# Fitting a nanobody to the GTP-binding protein EngA

Let's begin with the surface our nanobody covers. The target is EngA, a GTP-binding protein from Bacilli, and the site is a set of strands displaying valines and aromatic rings, with several arginines on those strands and in nearby loops.

Here is the target sequence: MSAKERTRLRTLFPYINEASENHKKRVQSSTLNEVVTDAISMNPTPTDKGRRLNVFYATQVAIEPPTFVVFVNDVELMHFSYKRYLENQIRAAFGFEGTPIHIIARKRN

And here is the starting nanobody: QLQLVESGGGLVQAGGSMRLSCAASRNIEQYEVGWHRQAPGKQRELVAKILLEFPEYADSVKGRFTISRDNTKNTVYLQMNSLKVEDTAVYYCAAKDLEYDRTYWGQGTQVTVSS

Computed backbone of the complex, before any changes:
């Protein structure tokens, strides 16, 4: 097995081992914000009444269940379908499959 | 730009209580604010932090310490109960601007727990 293959196996094993502990997992805010930024680049935020949802940053505020606060320009622009999209992107990126997660939008002051 | 000033430290007997205050020079409602401590010869460690309504505590202080804040006064509090000698440290207030990943620190206040 090459050194490159051993590196890939080490990357995969933490995800496999953490699947049964998903509801207790904490993610780094820098990595969370990269995931959110990438999710928005793939599927732009919605517009409504001439305004676009802007997401300024996100952070994890709880476990059991994993709960994330997303700071936005206007909470009413965080439509249900877009909230589900972000939940699915976060769930896939950090291995929260089979675990309820919560996104709470807050207006940035 | 953001200044933090701790107060309330001092000498206390084991089993006693003490309340620390941290006054901020600006609104910190959406900052992650909290308390760290550093005992002699040890690294600085998180004690408690709060963002919005969501507090978090180090395992060593759960059930004994309570973080709270008064946003009208830009002040964060740490209520410390059932104090132990191992709680002796310099306690630092911290406020983190999560959007720009910038942390502001106070100068610290000494807490000494005598047996």
């Amino acid at each position: 097995m090459s050194a490159k293959e051993r590196t890939r196996l080490r990357t995969l094993f933490p995800y496999i081992n953490e699947a049964s502990e998903n509801h207790k997992k904490r993610v780094q805010s820098s990595t969370l914000n990269e995931v959110v930024t990438d999710a928005i680049s793939m599927n732009p935020t919605p517009t409504d009444k001439g305004r676009r949802l802007n997401v300024f940053y996100a952070t994890q505020v709880a476990i059991e269940p994993p709960t994330f606060v997303v700071f936005v320009n206007d909470v009413e622009l965080m439509h249900f379908s877009y909230k589900r999209y972000l939940e699915n992107q976060i769930r896939a990126a950090f291995g929260f499959e089979g675990t309820p997660i919560h996104i709470i939008a807050r207006k940035r002051n | 730009q953001l200044q933090l000033v701790e107060s309330g430290g001092g000498l206390v007997q084991a089993g006693g209580s003490m309340r620390l205050s941290c006054a901020a020079s600006r609104n910190i409602e959406q900052y992650e604010v909290g308390w760290h401590r550093q005992a002699p010869g040890k690294q600085r460690e998180l004690v408690a932090k709060i963002l919005l309504e969501f507090p978090e505590y180090a395992d060593s202080v759960k059930g004994r310490f309570t973080i709270s804040r008064d946003n009208t006064k830009n002040t964060v509090y740490l209520q410390m109960n059932s104090l132990k000698v191992e709680d002796t440290a310099v306690y630092y207030c911290a406020a983190k601007d999560l959007e720009y990943d910038r942390t502001y620190w106070g100068q610290g206040t000494q807490v000494t727990v005598s047996s």

Numbering runs sequentially along each chain, without an antibody scheme. Every structure and outcome here comes from a computational assessment of a predicted interface, and none is measured.

At the start, the binder's Q30, in CDR1, lies against target F71, R108 and N109 and hydrogen bonds to the backbone of K107 and N109. In CDR2, L51 and F54 cover target V61, while L52 rests on target V69, F71 and R106. In CDR3, L98 meets target Y57 and T59. Binder glutamates E53, E56 and E99 form salt bridges with target R106, R26 and R108, respectively.

We make each set of swaps on the best design so far, which we'll call the template.

## 1. E29A, L52V and E99L

Together, E29A, L52V and E99L are predicted to hurt binding badly. In the template, E29 only grazes target N109, L52 sits on target V69, F71 and R106, and E99 pairs with target R108. The variant has no reliable placement, so we cannot inspect its contacts. A smaller hydrophobic side chain and a missing charge could both matter.

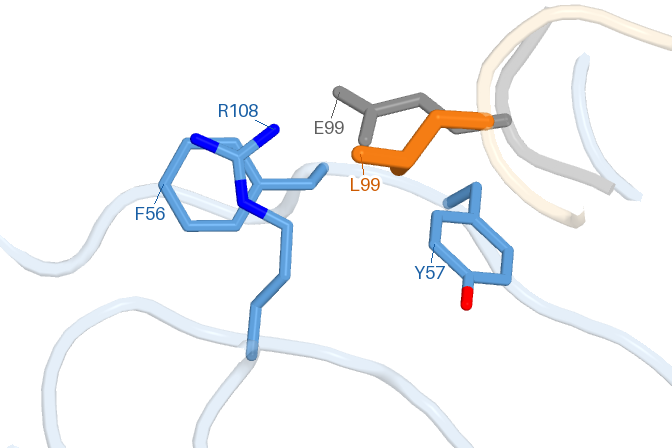
E99L with the variant laid onto the earlier pose, showing the old side chain in gray, the new one in orange, and target F56, Y57 and R108 in blue. Only one of the repeated predictions is pictured each time, with dashes for its possible hydrogen bonds; some don't hold up in repeat predictions, and the text doesn't count them.

## 2. E53D and E99K

The E53D, E99K variant is expected to bind the target less avidly than the template. Aspartate keeps the charge at binder position 53 but is a carbon shorter, and the salt bridge to target R106 disappears. The new lysine still touches target R108, now setting positive against positive. Either change could account for the loss.

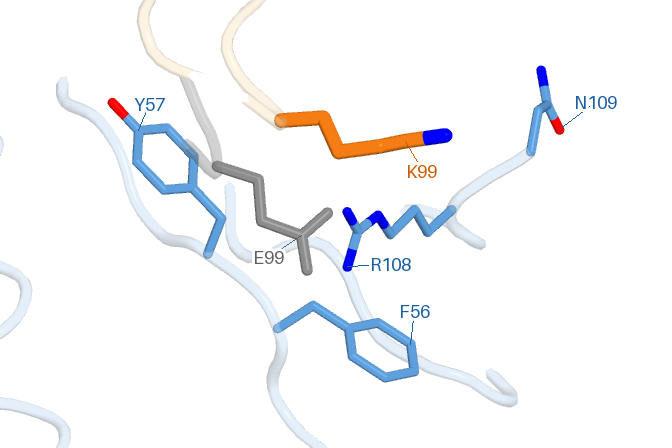
E99K beside target F56, Y57, R108 and N109.

## 3. E53K

Relative to the template, E53K makes the predicted interaction much weaker. This swap comes alone, so we can assign the effect. The glutamate pairs with target R106, and a lysine presumably turns that attraction into repulsion, although the new complex is too uncertain to show it.

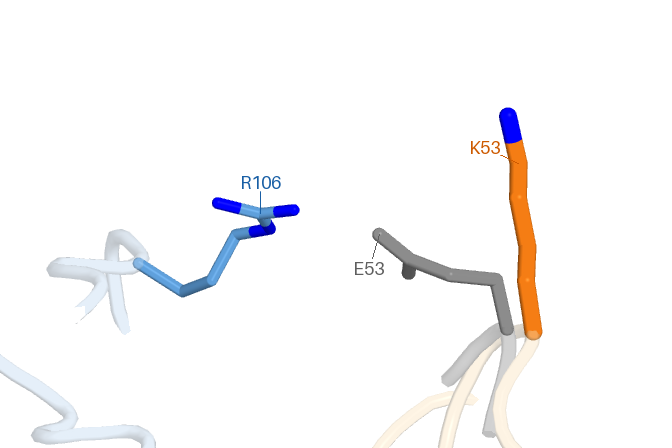
E53K and target R106, with the variant laid onto the earlier pose.

## 4. E53Y

Against EngA, E53Y makes for a far worse predicted binder. Tyrosine cannot replace the salt bridge to target R106, and no dependable arrangement emerges. Notice that tyrosine is neutral, so charge repulsion isn't needed for a large loss. Removing the acid may be enough.

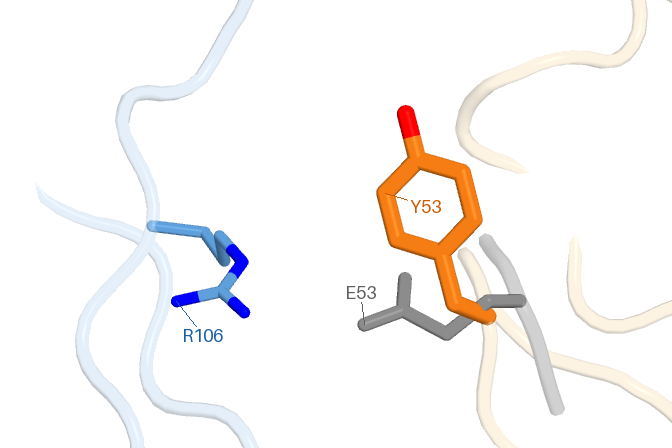
E53Y next to target R106.

## 5. Q30H, E53D and E99Y

The Q30H, E53D and E99Y swaps sharply reduce computed binding. The histidine stays against target F71 and R108 but loses glutamine's backbone hydrogen bonds. The aspartate again fails to hold target R106. The tyrosine lies on target F56, Y57 and R108, without a salt bridge. Ring packing seems a poor exchange for these polar interactions, though we cannot apportion the loss.

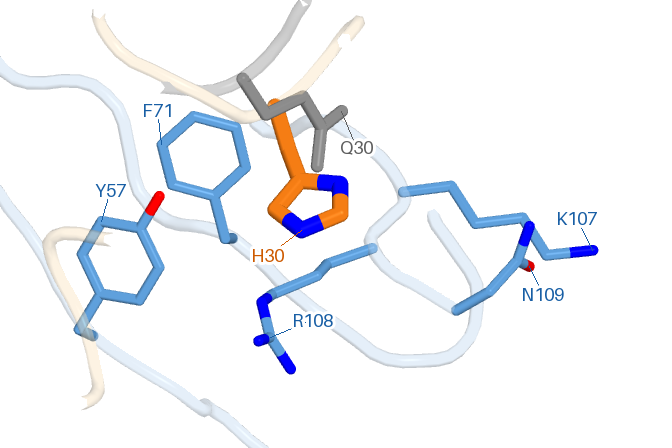
Q30H among target Y57, F71, K107, R108 and N109.

## 6. Q30S and F54E

The Q30S, F54E variant is predicted to bind far less avidly than the template. With no trustworthy new structure, we reason from the old one. Serine may be too short to reach the target backbone as Q30 does, and glutamate puts a charge where F54 covers the target's hydrophobic V61.

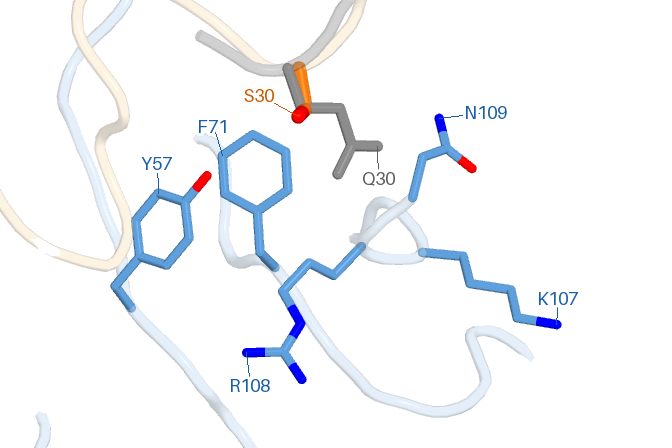
Q30S with target Y57, F71 and K107 through N109.

## 7. E53S, L98T and E99Y

Compared with the template, E53S, L98T and E99Y leave the modelled interaction much weaker. They remove the acids that pair with target R106 and R108, and put a smaller, more polar residue where leucine meets target Y57 and T59. These are plausible causes, but where this variant sits is unresolved.

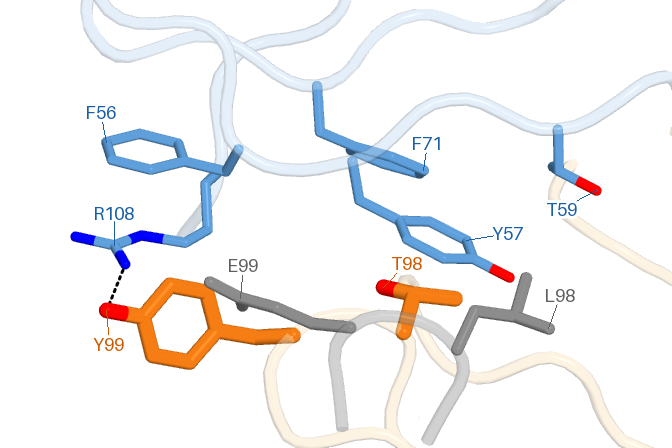
E99Y and L98T near target F56, Y57, T59, F71 and R108.

## 8. Q30N, E53D and K96Y

Combining Q30N, E53D and K96Y makes for a worse binder in the prediction. The asparagine keeps target F71 and the hydrogen bond to the K107 backbone, but lets go of R108 and N109. The aspartate misses target R106 once more, and binder position 96 has no lasting contact before or after. Shortened reach at positions 30 and 53 is a reasonable suspect.

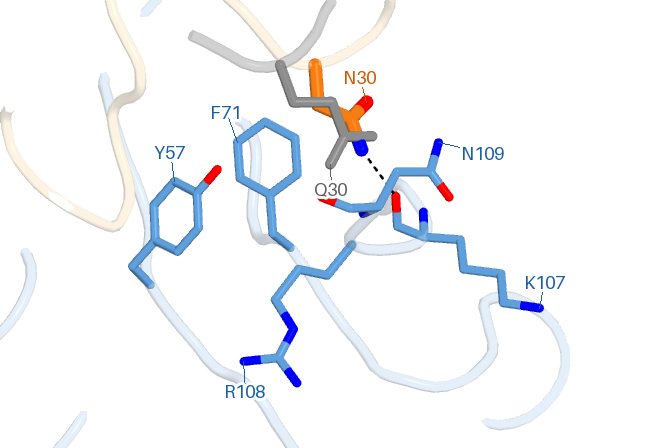
Q30N alongside target Y57, F71, K107, R108 and N109.

## 9. D101Q

The D101Q swap is predicted to help binding. It removes a negative charge from CDR3, yet neither the old nor the new side chain holds a steady contact with the target in this comparison. The contacts don't explain the gain. We carry D101Q forward in the new template.

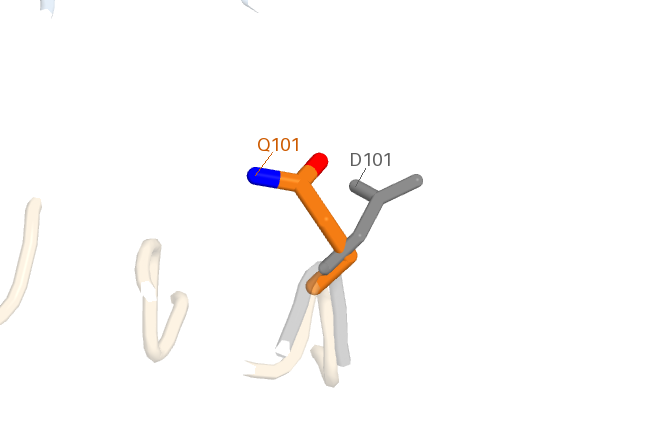
D101Q, with no target residue close enough to be drawn.

## 10. K96L and L98P

The K96L, L98P variant is expected to bind more avidly than the template. Binder position 96 still doesn't engage the target, and the proline keeps target Y57 while losing T59, so added contact isn't the explanation. Proline may steady CDR3 by restricting its backbone, or shedding a lysine may suit this arginine-rich site. We cannot separate the two, and both join the template.

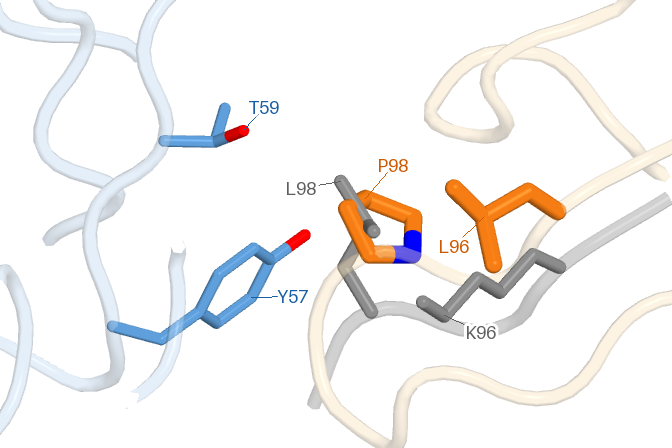
L98P and K96L with target Y57 and T59.

## 11. Q30P, K49D and L51V

Relative to the template, Q30P, K49D and L51V greatly weaken the computed interaction. Binder K49 lies near target R26, so an acid there looks attractive on paper. But proline lacks the amide that Q30 offers the target backbone, and valine shortens the side chain facing target V61. No convincing complex emerges, and any benefit of K49D is hidden.

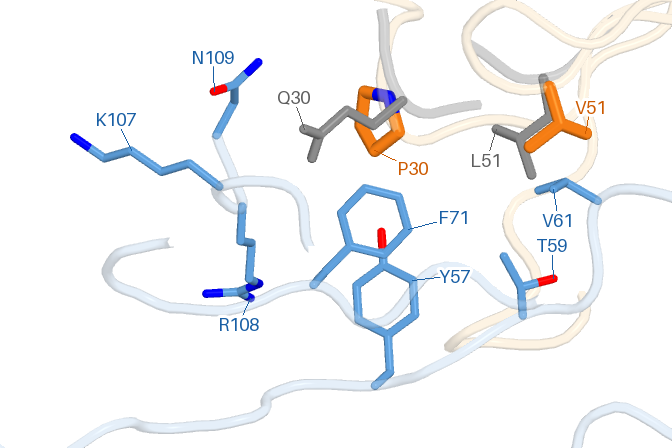
Q30P and L51V, with the variant laid onto the earlier pose, near target residues including V61, F71, K107 and N109.

## 12. I28V, L51I and P55A

Against the target, I28V, L51I and P55A make for a better predicted binder. The isoleucine stays on target V61, while binder positions 28 and 55 make no persistent contact either way. The differences appear elsewhere: binder F54 picks up target T67, P98 gains target T59, and L52 slips off target R106. The loops may be settling more favorably onto the strands, though no single swap can claim the credit. All three enter the template.

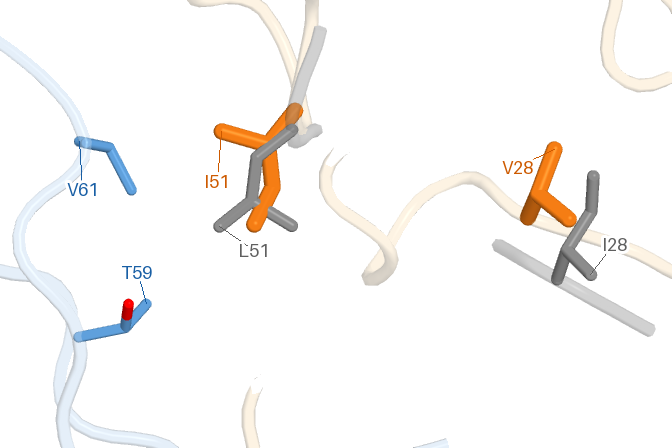
L51I and I28V with target T59 and V61.

## 13. E56D, L96K and P98L

Together, E56D, L96K and P98L hurt predicted binding. Locally, little changes: the aspartate still pairs with target R26, and the leucine still covers target Y57 and T59. Elsewhere, binder F54 loses target T67 and I104, Q30 gains target R108, and binder K62 replaces K49 near target R26. Two of these swaps undo design 10, which fits the decline, but E56D may contribute too.

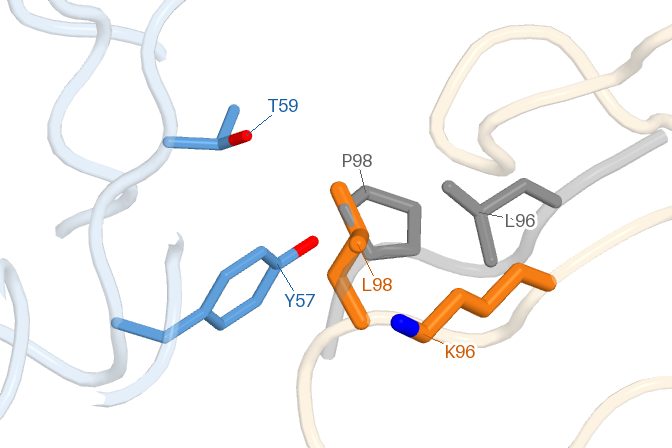
P98L and L96K with target Y57 and T59.

## 14. E29R, E53K and E56N

The E29R, E53K, E56N variant is predicted to bind much less avidly than the template. Binder E29 merely brushes target N109, but E53 and E56 are the partners of target R106 and R26. The binder becomes considerably more positive while facing arginines, probably a poor match, although its position is too uncertain for us to read new contacts.

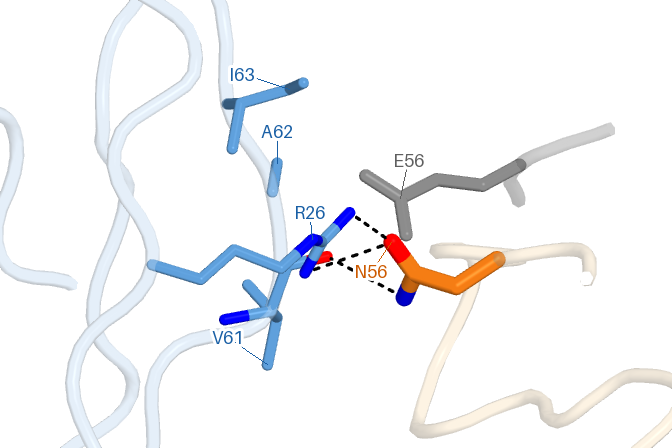
E56N near target R26, V61, A62 and I63.

## 15. I51W

Relative to the template, I51W makes the modelled interaction far weaker. Leucine and isoleucine both fit against target V61, whereas the tryptophan variant cannot be placed with confidence. The likely lesson is that its large ring system needs more room than this spot offers.

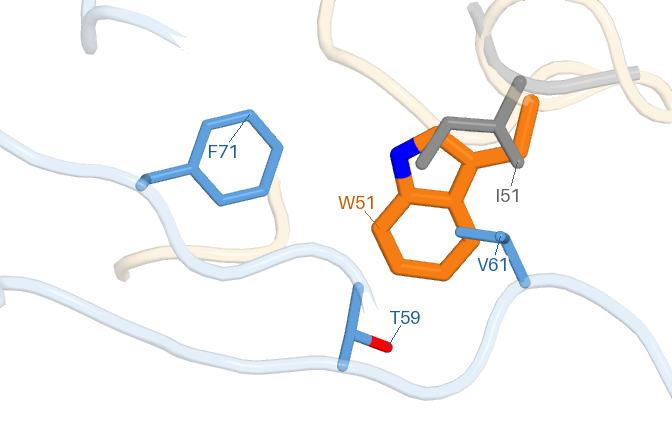
I51W beside target T59, V61 and F71.

## 16. E99W

E99W makes for a worse predicted binder against EngA. The tryptophan spreads over target F56, Y57, F71 and R108, and binder E32 gains hydrogen bonds to target Y57 and T59. However, the salt bridge to target R108 is gone. Binder I51 also moves from target V61 to F71, F54 loses target T67, and P98 loses target T59. Broader packing at one position apparently doesn't repay the lost charge and the disturbed neighbors.

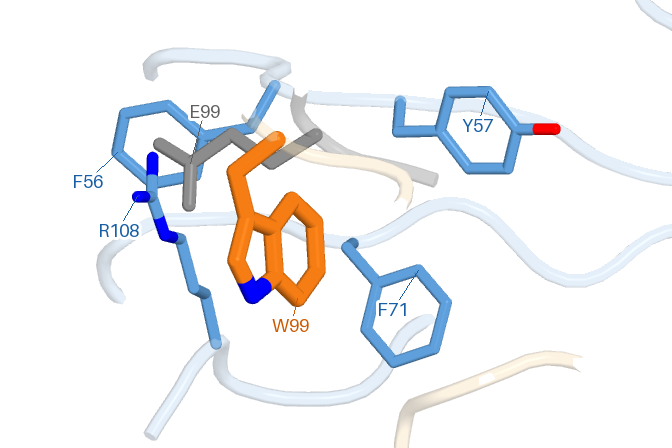
E99W among target F56, Y57, F71 and R108, with the old binder laid onto the new pose.

## 17. L52G

The L52G swap is computed to hurt binding severely. The template's leucine rests on target V69 and F71, and without it no credible docking emerges. Glycine removes the side chain and frees the backbone, so it may both uncover that hydrophobic patch and loosen CDR2.

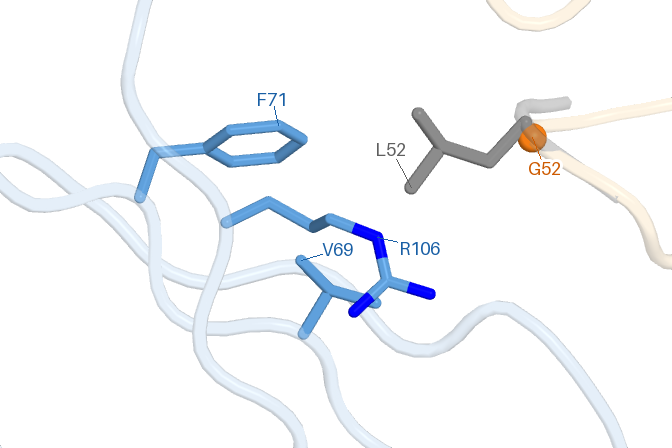
L52G with target V69, F71 and R106, the variant laid onto the earlier pose.

## 18. Q30M and E53I

The Q30M, E53I variant is expected to bind far less avidly than the template. Methionine is about as long as glutamine but has no amide to offer the backbone of target K107 and N109, and isoleucine cannot pair with target R106. Lost polar interactions are our best guess, since the new arrangement is unreliable.

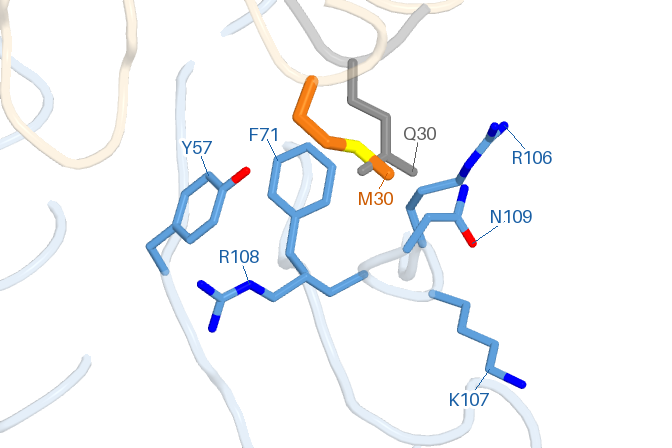
Q30M among target Y57, F71 and R106 through N109.

## What this surface wants

Our best design is design 12, carrying I28V, L51I, P55A, K96L, L98P and D101Q. Its interface is confidently modelled, and it is predicted to bind far better than the start.

Here is its sequence: QLQLVESGGGLVQAGGSMRLSCAASRNVEQYEVGWHRQAPGKQRELVAKIILEFAEYADSVKGRFTISRDNTKNTVYLQMNSLKVEDTAVYYCAALDPEYQRTYWGQGTQVTVSS

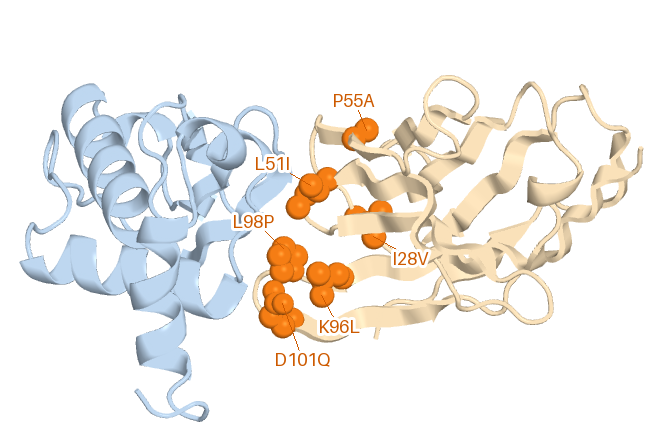
The whole final complex, with the target pale blue, the binder pale orange and the side chains that differ from the start as orange spheres.

So what do the predictions favor? First, they favor acids facing the arginines: binder E53 at target R106, E99 at target R108, and E56 at target R26. The case is clearest for position 53, where every design with a replacement does worse, even with aspartate. Position 99 also has support from a lone swap, while position 56 is never changed alone.

Second, they favor hydrophobic side chains sized to the strands. Binder I51 covers target V61, L52 covers target V69 and F71, F54 spans target V61, T67 and I104, and P98 meets target Y57 and T59.

Third, they favor glutamine at binder position 30, bonding to the target backbone, though its replacements always come with other swaps. Glutamine is also preferred to aspartate at 101, and in the final complex it hydrogen bonds to target S29, a contact not seen when the swap is first made. Indeed, each improvement includes a position with no steady contact at the time, so such loop positions are worth exploring.

Finally, the predictions argue against putting positive charge opposite the arginines, trading salt bridges for aromatic rings, crowding binder position 51, or stripping the side chain from position 52.